Client: The target is the anti-anti-sigma factor from Allokutzneria albata.

Target sequence: MIRLPLSGVLNMASAPEVLRRVHRAVASAPRGTCVVLDLDDVVLLAAAGLTTLVAARQFGRAVGVPVRFVCTQPRLVKLIRQCGLEDELPVHHDAPTAVRGLPPAPRSPQ

Starting nanobody, numbered sequentially along the chain: EVQLVESGGGQVETGGSLRLSCQASGSLSGINLLAWFRQRPGKEREFVATIFQIGNLTTYGSSVKGRFTISRDNAKSTVYLQMNSLKPEDTAVYYCYAATTSSESWGQGTQVTVSS

Modelled complex:
Amino acid sequence: MIRLPLSGVLNMASAPEVLRRVHRAVASAPRGTCVVLDLDDVVLLAAAGLTTLVAARQFGRAVGVPVRFVCTQPRLVKLIRQCGLEDELPVHHDAPTAVRGLPPAPRSPQ
Amino acid sequence: EVQLVESGGGQVETGGSLRLSCQASGSLSGINLLAWFRQRPGKEREFVATIFQIGNLTTYGSSVKGRFTISRDNAKSTVYLQMNSLKPEDTAVYYCYAATTSSESWGQGTQVTVSS
């Protein structure tokens, strides 16, 4: 997986840089790799921030690179649900849980 | 539910230019991202260019950056791909892609053929 920690305020002003980071990660991702956006250091998630995260996931889907989300902040998880976006932005408690939708890699010890 | 119709494909010599158009059924204001993908002969579909609604941010695949430009015209509900300095390896079927919050749509594709 490729982990992208996001921080600070996600709004109209910060959205282009977030999307550039996602584009680079998705474009460079090896086949079978997912990109995980970690929201635990996000302070404020404005309406444009929500749309940015949805667009990031849609881009990954179109390219064939899953984009997943990690967030433990109850306030942000609740905000996503209140906006009706729980299906578009499924949020996981941690990175291992976020990647479980992919086939597990073969175990190293045989 | 957004319907997309591509046009502007054709044959062109190496070094030439083409402009692809993709007209959407309805307003572009509900569309989070618009993109062009292509499928080269014997290859999987690959990313070419994207324009995000937020900030009108554009991004490009490394093989086309500097030669191709994506743009949109909201009044005409149309997205464009200006392709300059075309090479034989740009020969492909080009697909328009649109995603709303809840759905995604693909066009049927337009053929671009670049001769030596």
């Amino acid at each position: 997986m490729i982990r992208l920690p996001l921080s600070g305020v996600l709004n109209m002003a910060s959205a282009p840089e977030v999307l550039r980071r996602v584009h680079r990660a998705v474009a460079s991702a090896p086949r079978g790799t997912c990109v995980v956006l970690d929201l635990d250091d996000v302070v404020l998630l404005a309406a444009a921030g929500l749309t940015t995260l949805v667009a990031a996931r849609q881009f990954g889907r179109a390219v064939g690179v899953p984009v997943r989300f990690v967030c433990t902040q109850p306030r942000l998880v609740k905000l996503i649900r209140q906006c009706g976006l729980e299906d578009e932005l499924p949020v996981h408690h941690d990175a291992p849980t976020a990647v479980r939708g992919l086939p597990p890699a073969p175990r190293s010890p045989q | 539910e957004v319907q997309l119709v591509e046009s502007g494909g054709g044959q062109v010599e190496t070094g030439g230019s083409l402009r692809l158009s993709c007209q959407a059924s309805g307003s572009l204001s509900g569309i989070n991202l618009l993109a062009w993908f292509r499928q080269r002969p014997g290859k999987e579909r690959e990313f070419v260019a994207t324009i995000f609604q937020i900030g009108n941010l554009t991004t490009y695949g490394s093989s086309v950056k500097g030669r191709f430009t994506i743009s949109r015209d909201n009044a005409k509900s149309t997205v464009y791909l200006q392709m300059n300095s075309l090479k034989p390896e740009d020969t492909a079927v080009y697909y328009c892609y649109a995603a709303t919050t809840s759905s995604e749509s693909w066009g049927q594709g337009t053929q671009v053929t670049v001769s030596s």

Consultant: All the structures and binding effects we discuss are computed predictions, not measurements.

Client: Is binding worse or better with T50S/L57S/A99W?

Consultant: Far worse, the prediction says. In the starting design, our template, binder Thr50 rests on target Phe59, binder Leu57 on target Pro16, Leu19 and Arg20, and binder Ala99 on target Gln58. The variant has no reliable pose. The serines remove nonpolar surface and tryptophan may crowd Gln58, but these effects can't be separated.

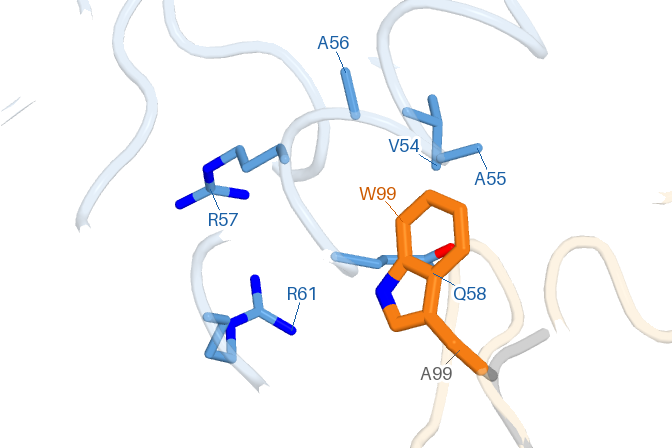
A99W, overlaid on the earlier pose near target Ala55, Gln58 and Arg61, with the old side chain gray, the new one orange and target residues blue. Dashes in these pictures mark polar contacts in a single prediction; a bond that most other predictions lack is treated as absent in the text.

Client: True or false: F52E/G55D/T100R would boost affinity.

Consultant: False; predicted affinity falls sharply, and the pose becomes uncertain. In CDR2, binder Phe52 covers target Leu19, Ala55 and Phe59, a nonpolar patch where glutamate is probably costly to bury. Binder Gly55 has no steady contact, and Thr100 bonds to target Gln58 through its backbone, though changing either could also contribute.

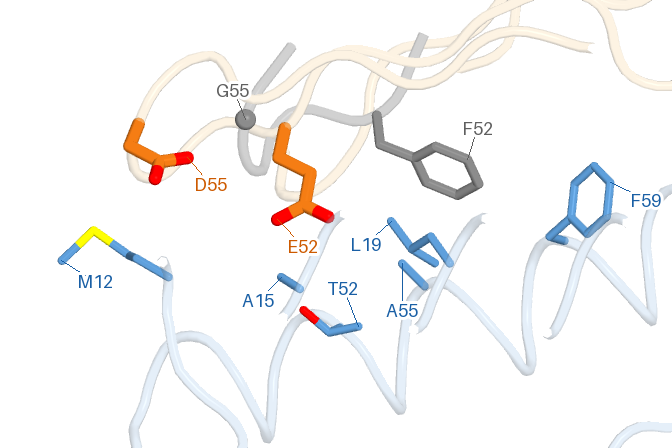
F52E and G55D near target Leu19, Ala55 and Phe59.

Client: Suppose we introduce L33K/F52Y/T101I. What happens?

Consultant: Binding would probably weaken greatly, and no clear pose emerges. Leu33, in the binder's CDR1, lies against target Ala55, Gln58 and Phe59, so lysine may bring a charge into a sheltered spot. Tyrosine keeps the binder's ring at 52, and its Thr101 only grazes the target. I suspect the lysine, without proof.

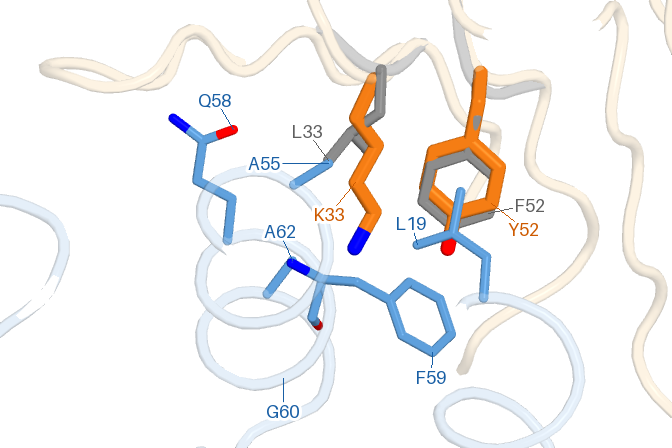
F52Y and L33K, overlaid on the earlier pose near target Leu19, Ala55, Gln58 and Phe59.

Client: Worse or better with L33Y/L57F?

Consultant: Much worse in the model, with no dependable pose. Both binder leucines already fit against target helices, Leu33 around Phe59 and Leu57 around Leu19. The tyrosine's hydroxyl may lack a partner, or the ring at 57 may be too bulky.

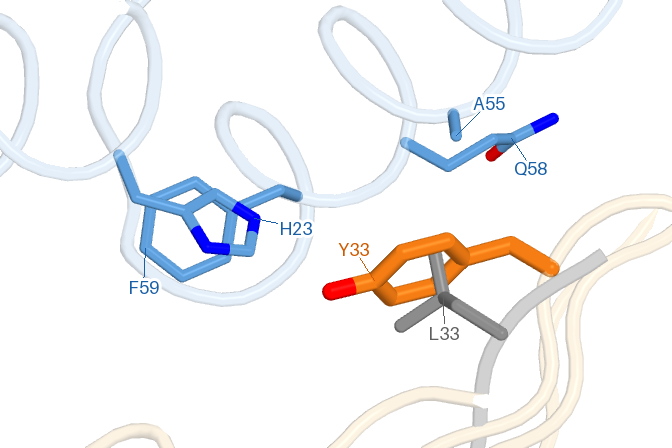
L33Y near target His23, Ala55, Gln58 and Phe59.

Client: True or false: T101Y/E104W would raise affinity.

Consultant: False; computed affinity drops steeply. In CDR3, binder Thr101 just brushes target Val54, Gln58, Leu85 and Glu88, while binder Glu104 skims target Arg61. Large aromatics might fill such gaps, yet the pose becomes unreliable. Those faint contacts explain little; perhaps the loop changes shape.

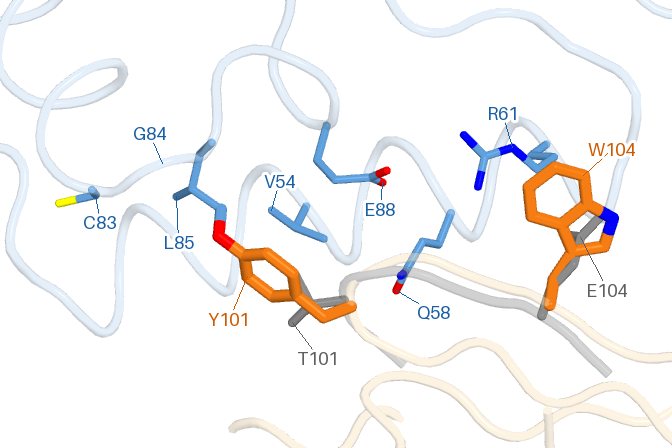
T101Y and E104W near target Gln58, Arg61, Leu85 and Glu88.

Client: What would F52R/T100P do?

Consultant: It would likely weaken binding severely, leaving no trustworthy pose. Arginine replaces the binder's ring on target Leu19, Ala55 and Phe59 with a charge. Proline restricts the backbone and has no amide hydrogen, which could disturb binder position 100's bond to target Gln58. Either might be enough.

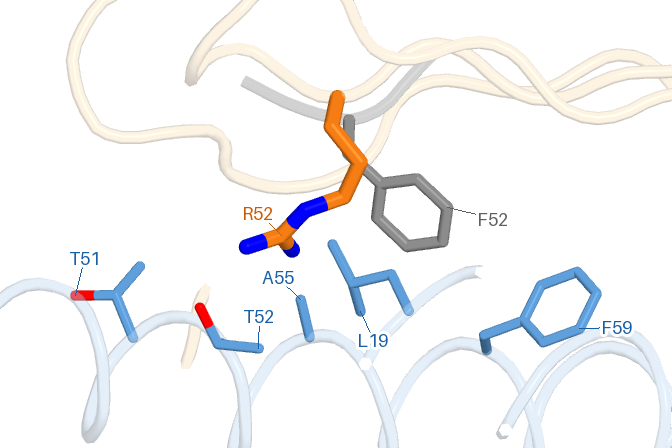
F52R, overlaid on the earlier pose near target Leu19, Ala55 and Phe59.

Client: Is L57V/E104D worse or better?

Consultant: Better, by prediction, and it becomes the template. Binder Val57 keeps leucine's contacts with target Pro16 and Leu19 but gives up Arg20. Binder Asp104, like the glutamate, hardly reaches target Arg61. A compact nonpolar residue seems sufficient at 57, but the contacts don't explain the gain or which mutation supplies it.

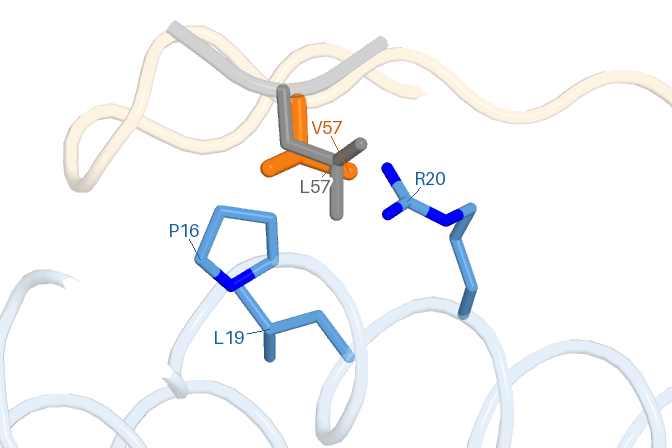
L57V near target Pro16, Leu19 and Arg20.

Client: True or false: T59H/Y97Q would strengthen binding.

Consultant: False; modelled binding is far weaker, with no settled pose. Binder Thr59 touches and hydrogen-bonds to target His23, and a larger histidine may spoil that geometry. Glutamine also removes the binder's Tyr97 ring from target Ala62.

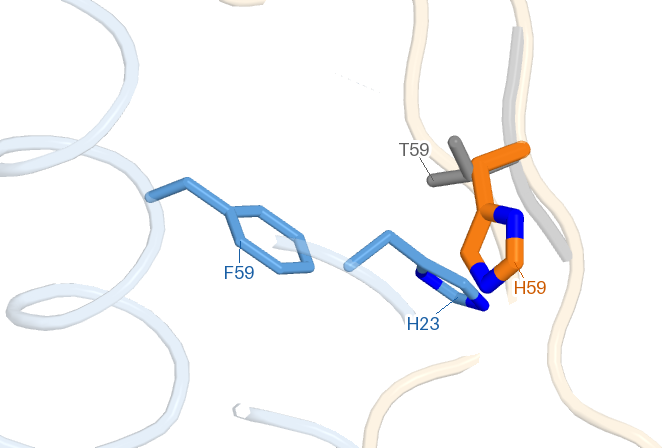
T59H, overlaid on the earlier pose near target His23 and Phe59.

Client: Suppose we make T100K alone?

Consultant: Binding would likely improve, so this is the new template. Binder Lys100 keeps threonine's backbone hydrogen bond to target Gln58. Elsewhere, binder Ser102 gains a hydrogen bond to target Glu88, and binder Val57 reaches target Arg20. Lysine forms no salt bridge itself, so it may help indirectly, by shifting CDR3.

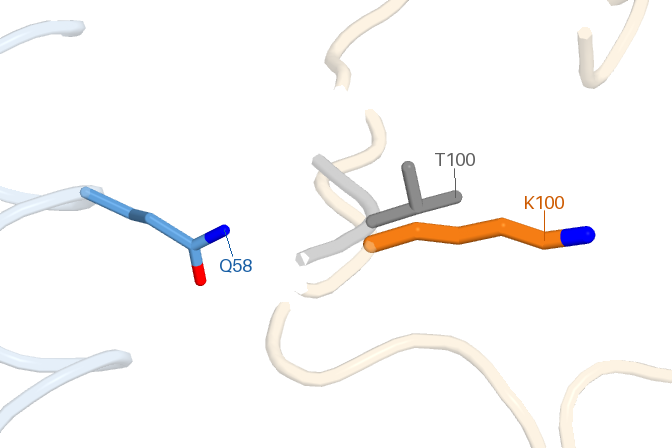
T100K beside target Gln58.

Client: Worse or better with Y97F/S102T?

Consultant: Predicted worse, so the template stays. Binder Phe97 meets target Ala62 just as tyrosine does, but binder Thr102 loses serine's hydrogen bond to target Glu88. Binder Ile54 also trades target Met12 for Thr52. The lost bond may matter, though so may the missing tyrosine hydroxyl.

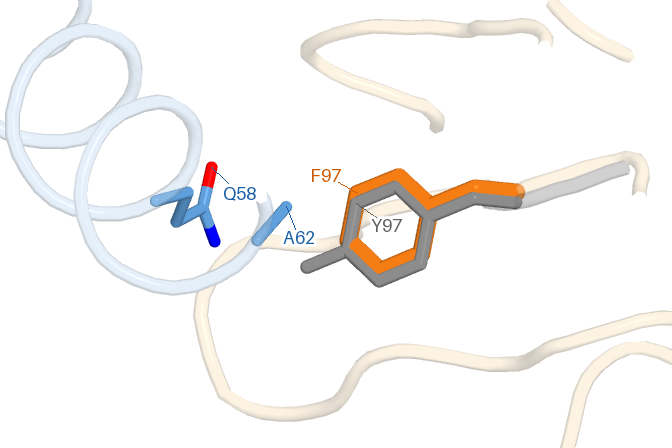
Y97F near target Gln58 and Ala62.

Client: True or false: L33F/A99Y would boost affinity.

Consultant: False; expected affinity goes down a long way. Binder Phe33 retains target Ala55, Gln58 and Phe59, and binder Tyr99 still meets Gln58. The binder's Tyr97 gains a hydrogen bond to Gln58, but its Asn32 loses one. Target His23 exchanges binder Phe47 for Thr50 and Phe52, and binder Ile54 leaves target Met12. The added bulk seems to displace the fit.

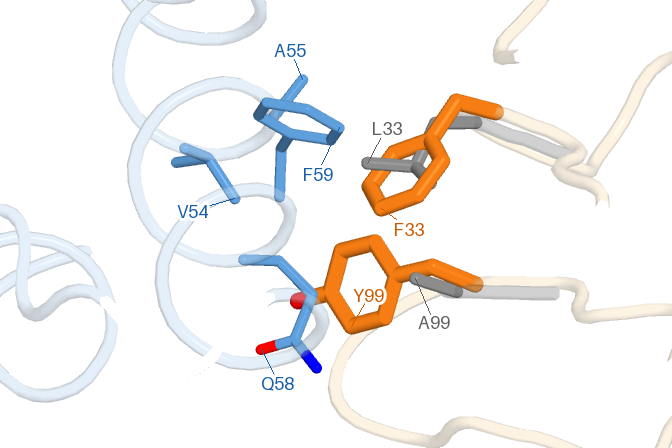
L33F and A99Y near target Val54, Ala55, Gln58 and Phe59.

Client: What would happen with L33F/L34V?

Consultant: Binding would likely improve, and both mutations join the template. Binder Phe33 lies on target Gln58 and Phe59, though no longer Ala55, and may benefit from ring-to-ring contact. Binder position 34 has no steady contact before or after. The binder's Ile54 loses target Met12 and Ala15, and its Val57 loses Arg20, so the gain isn't from broader contact. This points to A99Y as the previous step's problem, unless Val34 is what accommodates the ring.

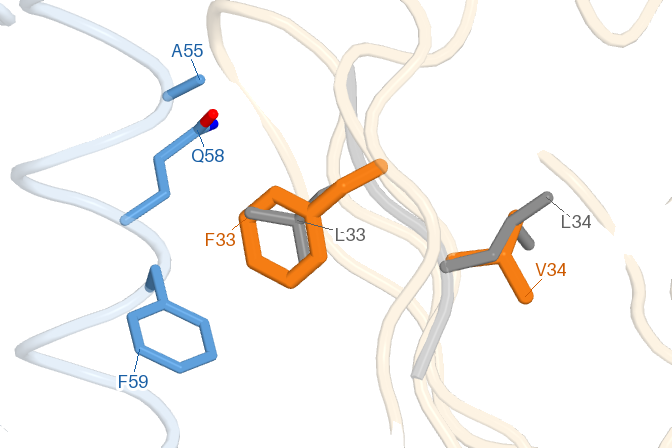
L33F and L34V near target Ala55, Gln58 and Phe59.

Client: Is binding worse or better with F33D/V57I?

Consultant: Far worse in the prediction, with no convincing pose. Aspartate swaps the binder's ring on target Gln58 and Phe59 for a short, charged group. Isoleucine adds just one carbon to the binder side chain facing target Pro16 and Leu19, so aspartate is the likelier cause.

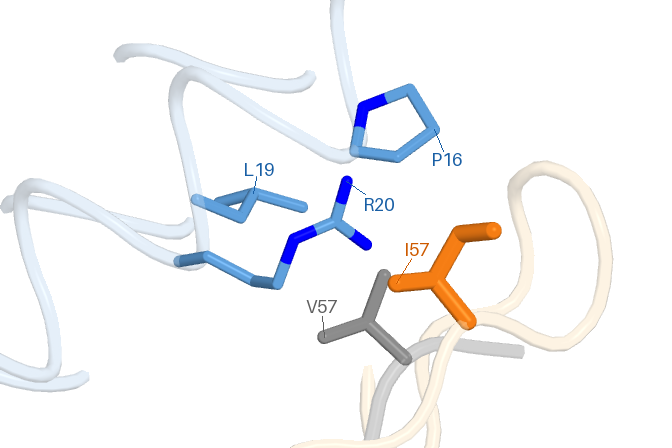
V57I near target Pro16, Leu19 and Arg20.

Client: True or false: I54L/A99G/T101S would improve affinity.

Consultant: False; computed affinity declines heavily. Binder residue 54 moves from target Ala48 and Thr51 to Met12 and Thr52, and binder Gly99 nearly loses target Gln58. Binder Ser101 keeps threonine's backbone bond to Gln58 but not its contact with target Glu88, to which binder Ser102 also stops bonding. Binder Asn32 gains target Ala55, but several small losses plausibly outweigh that.

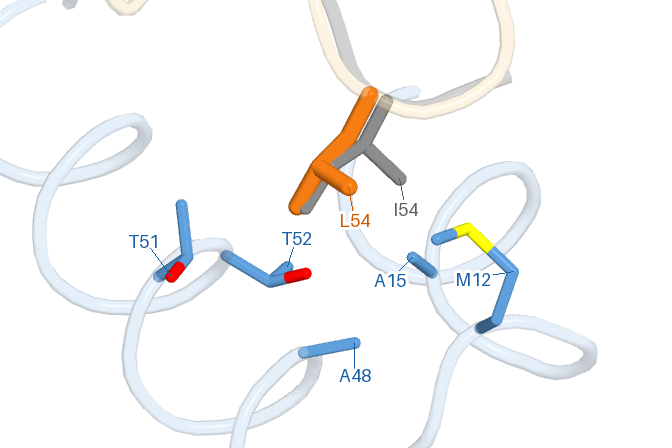
I54L near target Met12, Ala48, Thr51 and Thr52.

Client: Suppose N32D/F52L goes in?

Consultant: Binding would probably be much weaker, and the pose is unresolved. Binder Asn32 hydrogen-bonds to target Gln58, and aspartate's side chain can accept such bonds but not donate them. Leucine at binder 52 stays nonpolar, yet may cover target Leu19, Ala55 and Phe59 less well than a ring.

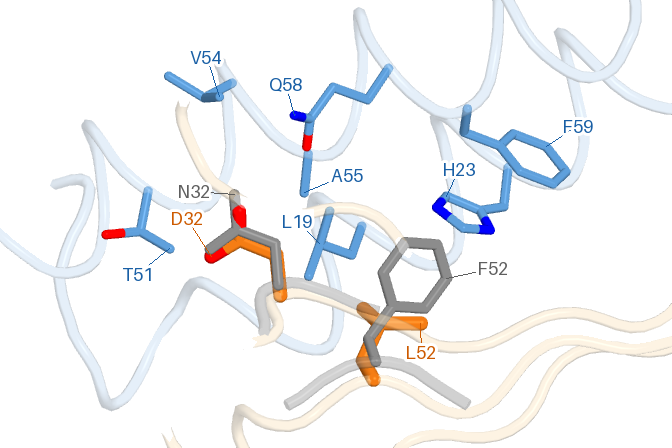
F52L and N32D near target Leu19, Ala55, Gln58 and Phe59.

Client: Worse or better with I31L/F52Y/S102G?

Consultant: Better, the model says, so all three enter the template. Binder Tyr52 keeps target Leu19 and Ala55 and exchanges Phe59 for His23, with which it also hydrogen-bonds. Binder position 31 still has no steady contact. Binder Gly102 gives up the bond to target Glu88, so that bond is evidently dispensable here. A backbone bond to target Gln58 passes from binder Thr101 to Ser103, binder Arg45 bonds to target Ala62's backbone, and binder Ile54 regains target Met12. Tyrosine is an appealing explanation, but it isn't isolated, and it fared badly alongside L33K/T101I.

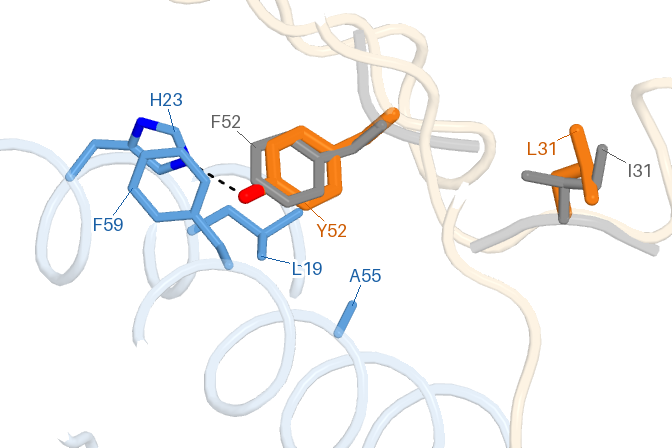
F52Y and I31L near target Leu19, His23, Ala55 and Phe59.

Client: True or false: T50Y would boost affinity.

Consultant: False; predicted affinity drops markedly. Binder Thr50 only skims target His23 and Phe59, whereas tyrosine presses against both. Binder Tyr52 then loses His23 and bonds to target Thr52 instead. Binder Arg45 loses its bond to target Ala62, although binder Asp104 gains a salt bridge with target Arg61. The new ring apparently pushes its neighbor out of a better position.

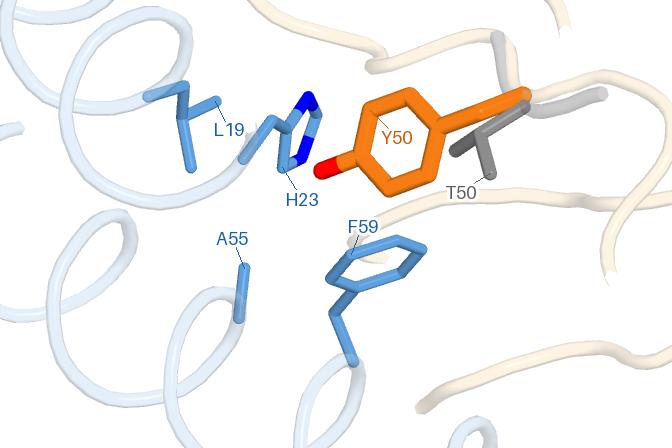
T50Y near target Leu19, His23, Ala55 and Phe59.

Client: Which design comes out best overall?

Consultant: The template carrying I31L/L33F/L34V/F52Y/L57V/T100K/S102G/E104D. It is predicted to bind far better than the starting nanobody, with a confidently modelled interface.

Final sequence: EVQLVESGGGQVETGGSLRLSCQASGSLSGLNFVAWFRQRPGKEREFVATIYQIGNVTTYGSSVKGRFTISRDNAKSTVYLQMNSLKPEDTAVYYCYAAKTGSDSWGQGTQVTVSS

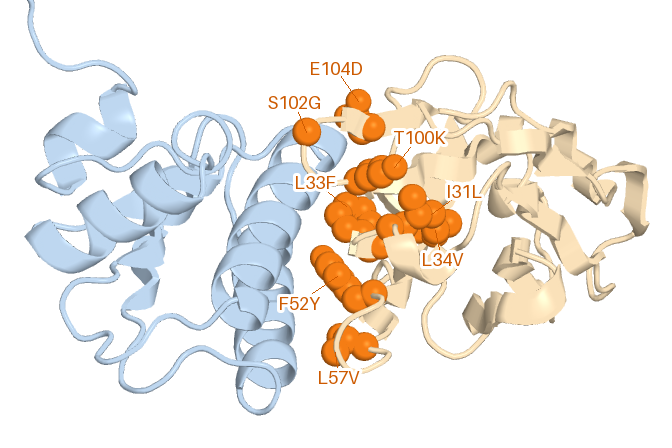
The final complex, with the target pale blue, the binder pale orange and side chains that differ from the start as orange spheres.

Client: So what does this target want from a binder?

Consultant: The predictions favor nonpolar cover for its helices, edged with hydrogen bonds. On the binder, that means phenylalanine at 33 against target Ala55, Gln58 and Phe59, and an aromatic at 52 over target Leu19 and Ala55, with tyrosine also bonding to His23. Binder Ile54 suits target Ala48 and Thr51, and binder Val57 suits target Pro16 and Leu19.

Target Gln58 takes hydrogen bonds from binder Asn32 and the backbones of Lys100 and Ser103, while target His23 also pairs with binder Thr59. The binder's Tyr97 and framework Phe37, Arg45 and Phe47 cover the stretch from target Phe59 to Val63, and its Glu44 forms a salt bridge with target Arg31.

The predictions disfavor charges at binder 33 or 52, large rings at 50 or 99, and paired aromatics at 101 and 104. Threonine at 50 and alanine at 99 look the safest sizes. Only T100K and T50Y appear as single mutations, so the other preferences are inferred from combinations.